# Antibody Fv variants against a Rhodobacterales PASTA domain-containing protein

Target sequence: MKALAAMAGALVLGAGAVAADGGVTVKLPDVSGLSDAQAKALIAELAEVNVITSNCADYPITDGEWTLITGTGDLLAARLGLDASTYDRTYYAPAFKLLDDPGACDRIGPAARPLVQRLVGMGGGTTPLTQSQ

Starting Fv: VH: QVQLVQSGAEVKKPGSSVKVSCKASGYTFNRKIISWVRQAPGQGLEWMGRIFTSDGSTNYAQKFQGRVTITADKSTSTAYMELSSLRSEDTAVYYCARVFHTVLYSRFLLYWGQGTTVTVSS VL: QSVLTQPPSASGTPGQRVTISCSGSSSKIRSYSINWYQQLPGTAPKLLIYDNDIRYRGVPDRFSGSKSGTSASLAISGLQSEDEADYYCAALDPSLKRWVFGGGIKLTVL

The predicted pose of the binder on its target:
């Protein structure tokens, strides 16, 4: 009944419903092989990079890279069964606290490119998908 | 620091239009949702609409549909809100605000411009 | 009328705990991620609380949020004169993808 909506949600991140709201759609990586510990570590890193690249002018990312980073985080949150509150409290609240450190931009910002490259190596993409893509 | 700097105060006659600008400076403009919120004198906050700066797509509050046009220019990191057919009840402070979000979750209006006072008087 | 309803005003004295409310239908309150904004006179709103109870960075721990049944609440403990402001609850309606604000509460510190 509602299980198809959850599966469609993951495919929707890659294919469809996000595009109706004007978002860029990219291929998401295969995360099925990650342990829970690996998934939690990856969400933490993805949240930090999203916060840092959104607030640090010297570390911009493209629309496709942003979609890959935050879409992968949302996918992992769903696979771990996190509700929105737990996702925010566990991963985004600590990520925002990093901005209290005036050195955080230069410390964390350089991790954005290797993180994107890692996700691409797992099957993700940064090139926007269109209808059939 | 991230700042949203808005254009200056305006005095307009009924029936005219106003276009308020909102320039992002600081860290990033990349893939942002910019909302516009107004506040009439002594009144509360009223959401008008938003734009995705990535592709220009918009969503407007029903009350403003047909009168409001929100646009963005990525090359200058500037969003615009134009309100047409002005009436005295459109007198308000107009704010732009940046939404923090992920692919699936819009979370909150985080950074706000300083506000632009628009006075509509006959 | 409004999806989110707030009383027009509240007051307290320095050091007191004050609770500021935001009401709606049980389905709206349950589905909404409630944010709280402080607006000092003549200034733009500032985010205090997001996702019902998470303090944004830099917000003092005397501000706290909660949500239950048909209401959301912002509690301010150890009330200070600088807390005199308007307070708004807000949410993104998940079905309409549109922001909704409560009418605001003017808090006076006596």

The site was largely helical. Heavy CDR-H3 lay across target Trp66, Thr70, Asp74, Asp88, Tyr92 and Phe96, while light CDR-L2 followed target Ser85 to Asp100. Heavy CDR-H1 reached target Asn55 and Asp63, and CDR-H2 met a target loop at Asp21 and Gly22.

All structures and binding outcomes here were predicted from modeled complexes, not measured. Numbering is sequential along each chain, with binder residues marked heavy or light.

## Heavy R107V + light I54N

Heavy R107V + light I54N ranked far worse than the start. Heavy Arg107 had formed a salt bridge with target Asp88, and light Ile54 had rested against target Asp88 and Arg89. The variant could not be placed reliably, so its contacts were unknown, and neither mutation could be blamed alone.

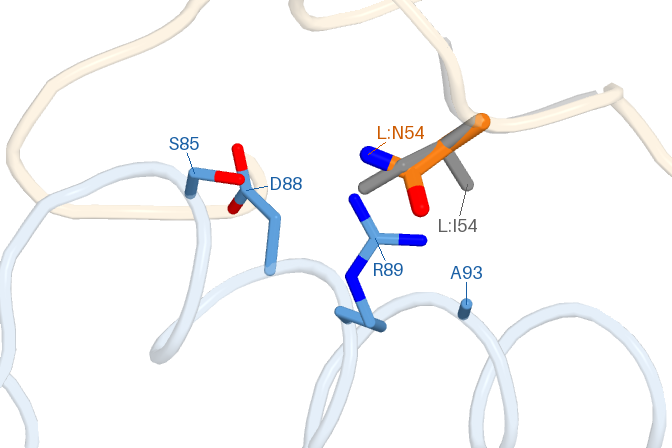
Light I54N overlaid on the earlier pose near target Asp88 and Arg89, with the old side chain gray, the new one orange and target residues blue. The close-ups each come from a single predicted structure, whose polar contacts are dashed; the description keeps to bonds found in a majority of the models.

## Heavy D55Y

Predicted binding was much weaker with heavy D55Y. The aspartate had sat against target Gly22, whereas the tyrosine reached target Val24 and Gln131. A bulky ring may fit poorly beside this glycine-rich loop.

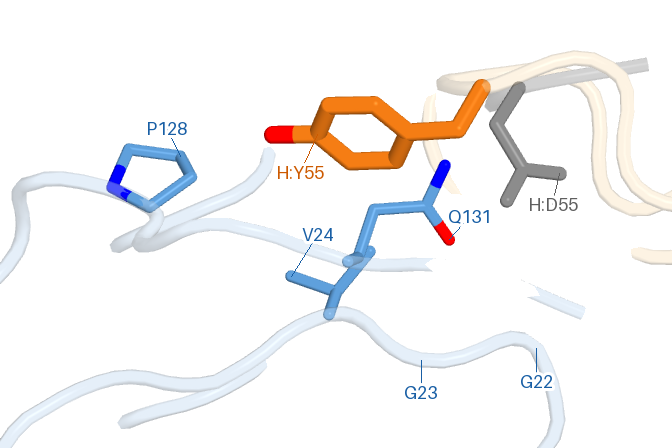
Heavy D55Y with target Gly22, Val24 and Gln131.

## Heavy Y105G

Heavy Y105G underperformed the start in silico. Glycine kept none of the tyrosine's packing against target Asp74 and Tyr87. The pose shifted and heavy Thr102 traded its hydrogen bond to target Asp74 for one to target Asp88, suggesting that the ring had helped position CDR-H3.

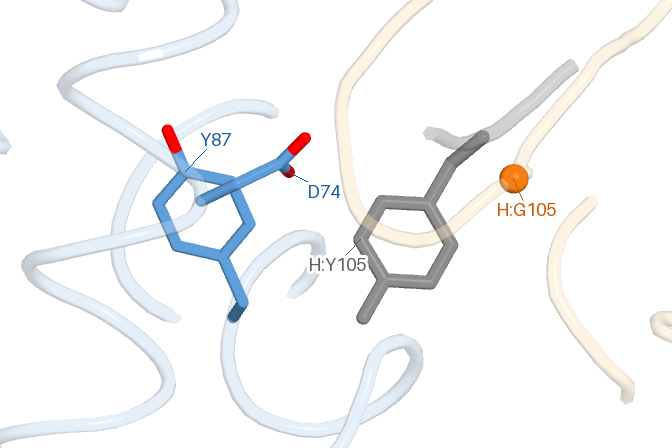
Heavy Y105G with target Asp74 and Tyr87.

## Heavy S106I

Heavy S106I gave a predicted gain and became the best design so far. Serine had lacked a stable contact, while isoleucine packed against target Val18. Heavy Val103 and Leu104 also gained backbone hydrogen bonds with target Ala20 and Val18, respectively. The added hydrophobic surface probably helped settle this target loop against CDR-H3.

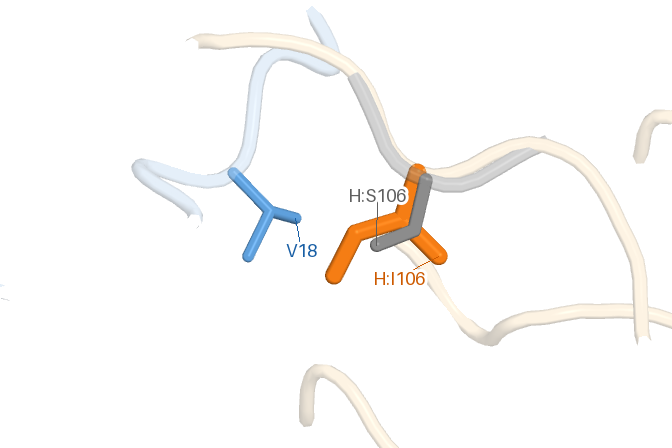
Heavy S106I with target Val18.

## Light D53Q

Light D53Q lowered predicted affinity relative to the heavy S106I design. A salt bridge to target Arg89 dwindled to a glancing contact, and heavy Val103 and Leu104 lost their new backbone bonds. A neutral amide was apparently a poor substitute for the negative charge.

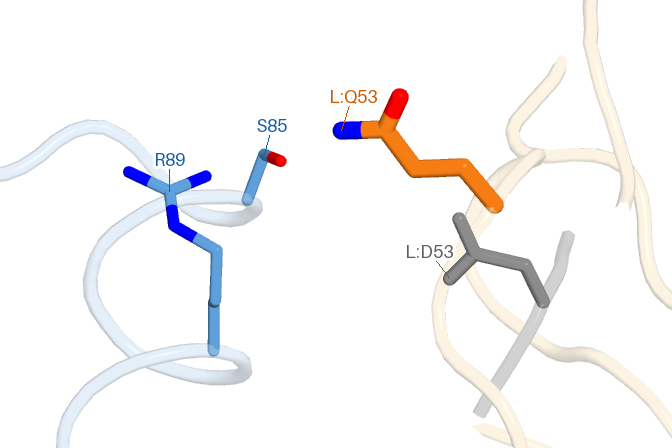
Light D53Q with target Ser85 and Arg89.

## Heavy S54G

The ranking hardly moved with heavy S54G, which was not kept. A hydrogen bond to target Asp21 disappeared, perhaps offset by new contacts elsewhere with target Gly23 and Val24.

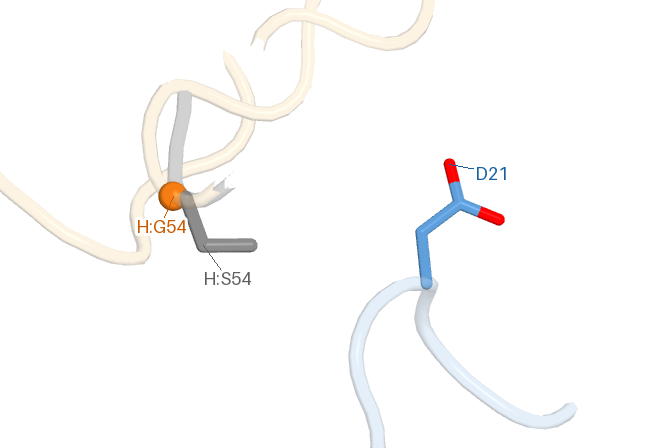
Heavy S54G with target Asp21.

## Heavy F100N

Heavy F100N brought a large predicted loss. Phenylalanine had nestled against target Tyr92 and Phe96, but asparagine only grazed the latter. The pose moved, and heavy Thr102 lost its hydrogen bond to target Asp74. A small polar side chain likely could not cover this aromatic patch well enough to anchor the loop.

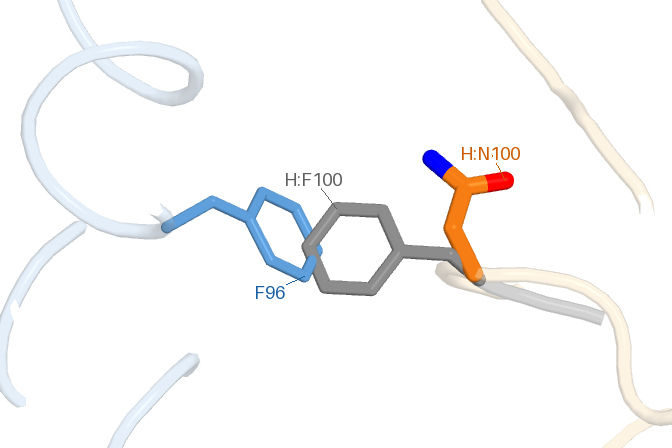
Heavy F100N with target Phe96, the old binder overlaid on the new pose.

## Heavy V103S

Heavy V103S ranked worse than the best design so far. Serine preserved the backbone hydrogen bonds and added bonds to target Thr70 and Gly71, but gave up valine's packing against target Thr67 and Gly71. Nonpolar contact seemed more valuable here, perhaps because a hydroxyl must shed water to enter an interface.

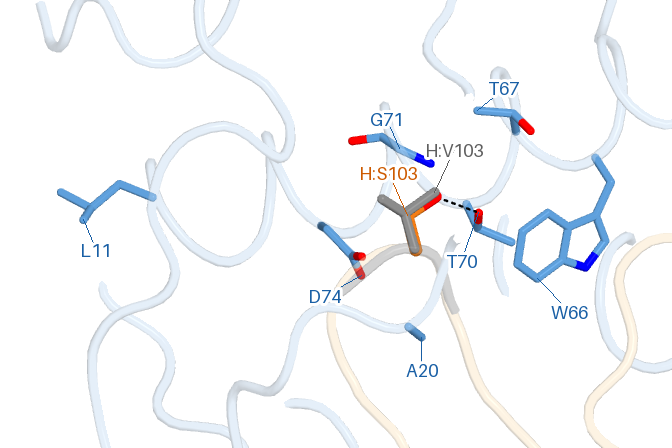
Heavy V103S with target Thr67, Thr70, Gly71 and Asp74.

## Heavy R31N

Predicted binding was stronger with heavy R31N, which was carried forward alongside heavy S106I. Arginine's salt bridge to target Asp21 was lost, but asparagine retained the packing against target Asp63 and Trp66 and formed hydrogen bonds with target Thr62 and Asp63. The short amide, both donor and acceptor, appeared well matched to the start of this helix, although contacts also changed elsewhere.

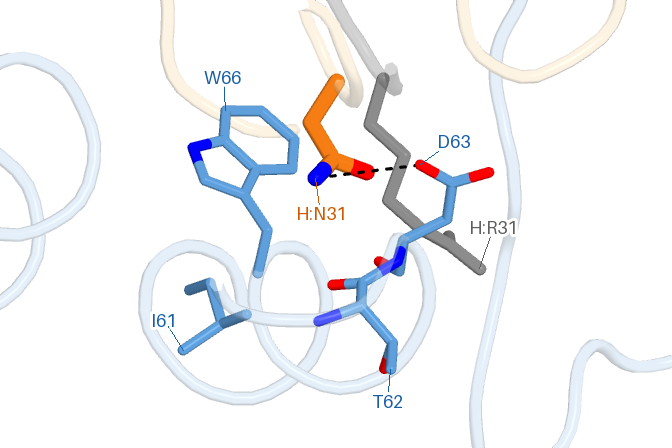
Heavy R31N with target Thr62, Asp63 and Trp66, the old binder overlaid on the new pose.

## Heavy R107S

Predicted affinity fell sharply with heavy R107S. The salt bridge to target Asp88 vanished, and serine found no lasting partner. Together with the earlier valine variant, this single mutation suggested that the position needs arginine's reach and positive charge.

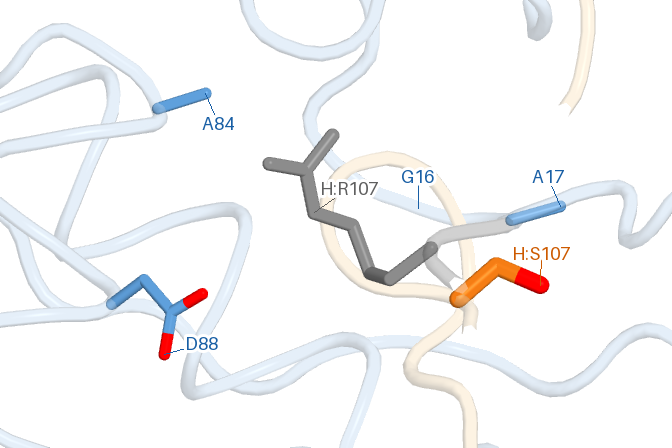
Heavy R107S with target Ala84 and Asp88.

## Light Y50W + D93W

Light Y50W + D93W ranked about level with the best design so far and was set aside. Light Trp50 kept tyrosine's contact with target Asp88 and extended to target Tyr92 and Ala93. Light Asp93 had brushed target Val18, whereas its replacement had no consistent contact. The mutations may each have been neutral or may have canceled out.

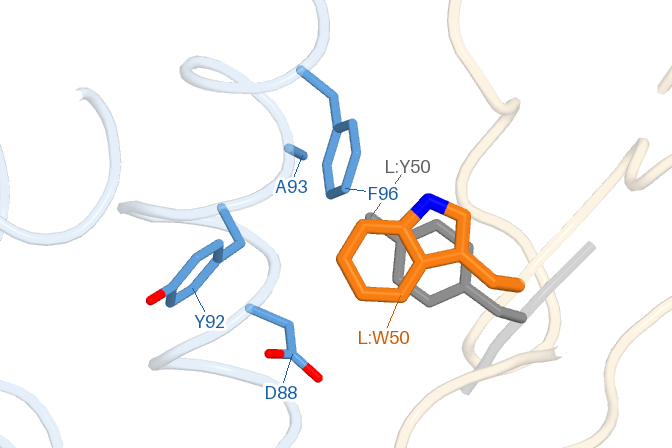
Light Y50W with target Asp88, Tyr92 and Ala93.

## Light D51T + L92Y

Light D51T + L92Y outperformed the best design so far in silico, and both mutations were kept. Light Asp51 had hydrogen-bonded to target Ser85 but placed a negative charge near target Asp88. Threonine instead hydrogen-bonded to that aspartate and also packed against target Ala84 and Ser85. Light Tyr92 gave up leucine's packing against target Val18 and only skimmed target Asp21. Relief of charge repulsion was a plausible explanation, but neither mutation was tested alone.

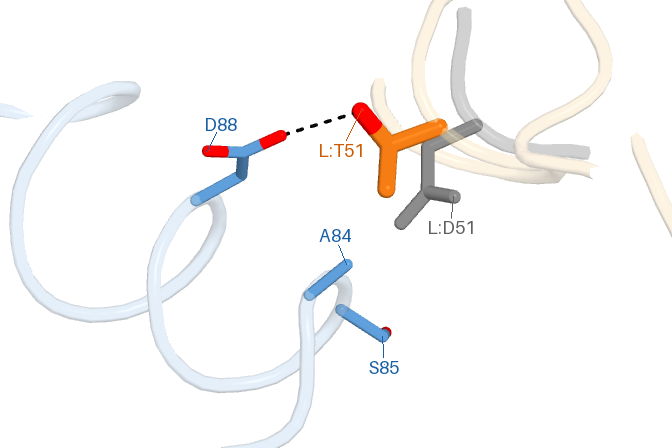
Light D51T with target Ala84, Ser85 and Asp88.

## Light K97R

Light K97R left predicted binding essentially unchanged and was not adopted. Both side chains lay against target Asp21, consistent with an exchange between long, positively charged residues.

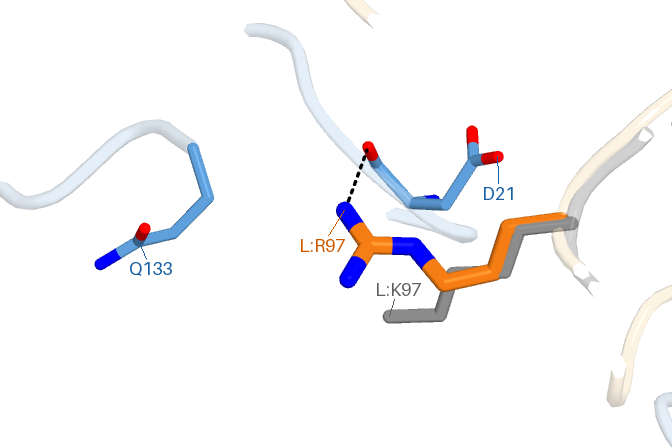
Light K97R with target Asp21 and Gln133.

## Heavy H101G

Heavy H101G produced no clear predicted gain or loss, so histidine stayed. Its packing against target Trp66 gave way to a hydrogen bond from the glycine backbone to target Asn50, which may have compensated for the missing ring.

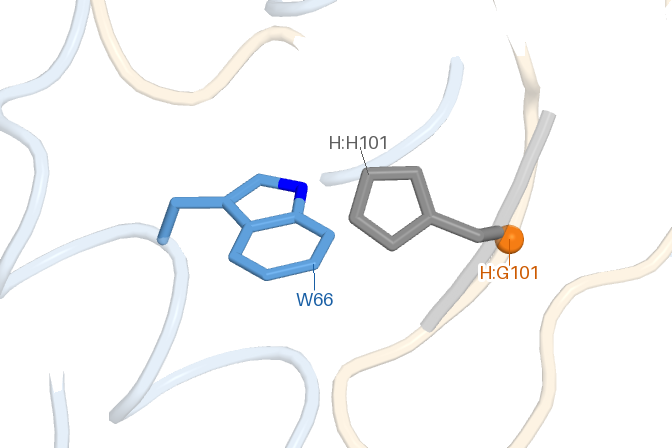
Heavy H101G with target Trp66.

## Heavy N30L

Predicted affinity held steady with heavy N30L, which was not retained. Asparagine had hydrogen-bonded to target Ile61 and Asp63, while leucine made only faint contact with them. Neighboring heavy Asn31 gained a bond to the target Asp63 backbone, possibly making up the difference.

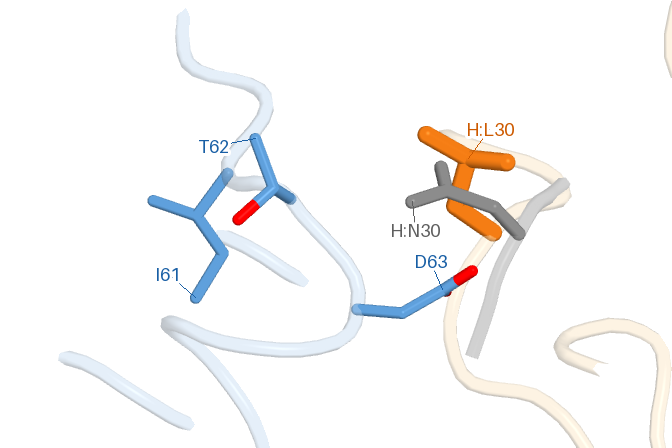
Heavy N30L with target Ile61, Thr62 and Asp63.

## Heavy S57G

Heavy S57G ranked about the same as the best design so far and did not replace it. Serine had scarcely reached target Gly22 and Gly23, and glycine made no persistent contact, so there was probably little to lose.

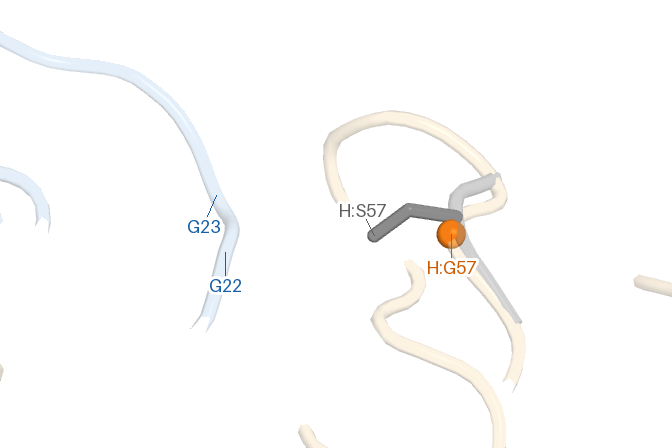
Heavy S57G with target Gly22 and Gly23.

## The final design

The best design overall carried heavy R31N + S106I and light D51T + L92Y. It ranked far better than the start, and its interface was predicted with confidence.

Final Fv: VH: QVQLVQSGAEVKKPGSSVKVSCKASGYTFNNKIISWVRQAPGQGLEWMGRIFTSDGSTNYAQKFQGRVTITADKSTSTAYMELSSLRSEDTAVYYCARVFHTVLYIRFLLYWGQGTTVTVSS VL: QSVLTQPPSASGTPGQRVTISCSGSSSKIRSYSINWYQQLPGTAPKLLIYTNDIRYRGVPDRFSGSKSGTSASLAISGLQSEDEADYYCAAYDPSLKRWVFGGGIKLTVL

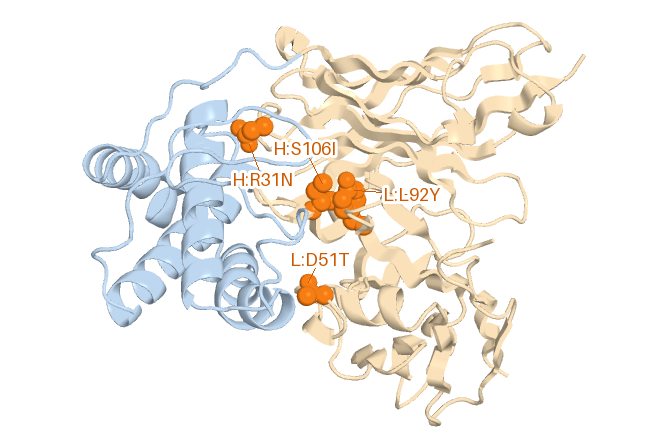
The final complex, with the target pale blue, the binder pale orange and side chains that differ from the start as orange spheres.

## What this target wants from a binder

The predictions favored an interface built around CDR-H3, most clearly an aromatic ring at heavy 100 against target Tyr92 and Phe96, and arginine at heavy 107 opposite target Asp88. They also preferred nonpolar valine at heavy 103, tyrosine at heavy 105 beside target Asp74, and isoleucine at heavy 106, although its packing against target Val18 was not evident in the final complex.

Around that core, they favored asparagine at heavy 31 near target Asp63 and a negative charge at light 53 facing target Arg89. Neutral threonine at light 51, beside target Asp88, was favored in combination with light Tyr92.

Heavy 30, 54, 57 and 101 and light 97 tolerated the mutations tried, as did light 50 and 93 together, without predicted benefit. The models argued against a bulky ring at heavy 55, against breaking the salt bridges to target Asp88 and Arg89, and against replacing the packing side chains at heavy 100, 103 and 105 with small polar residues or glycine.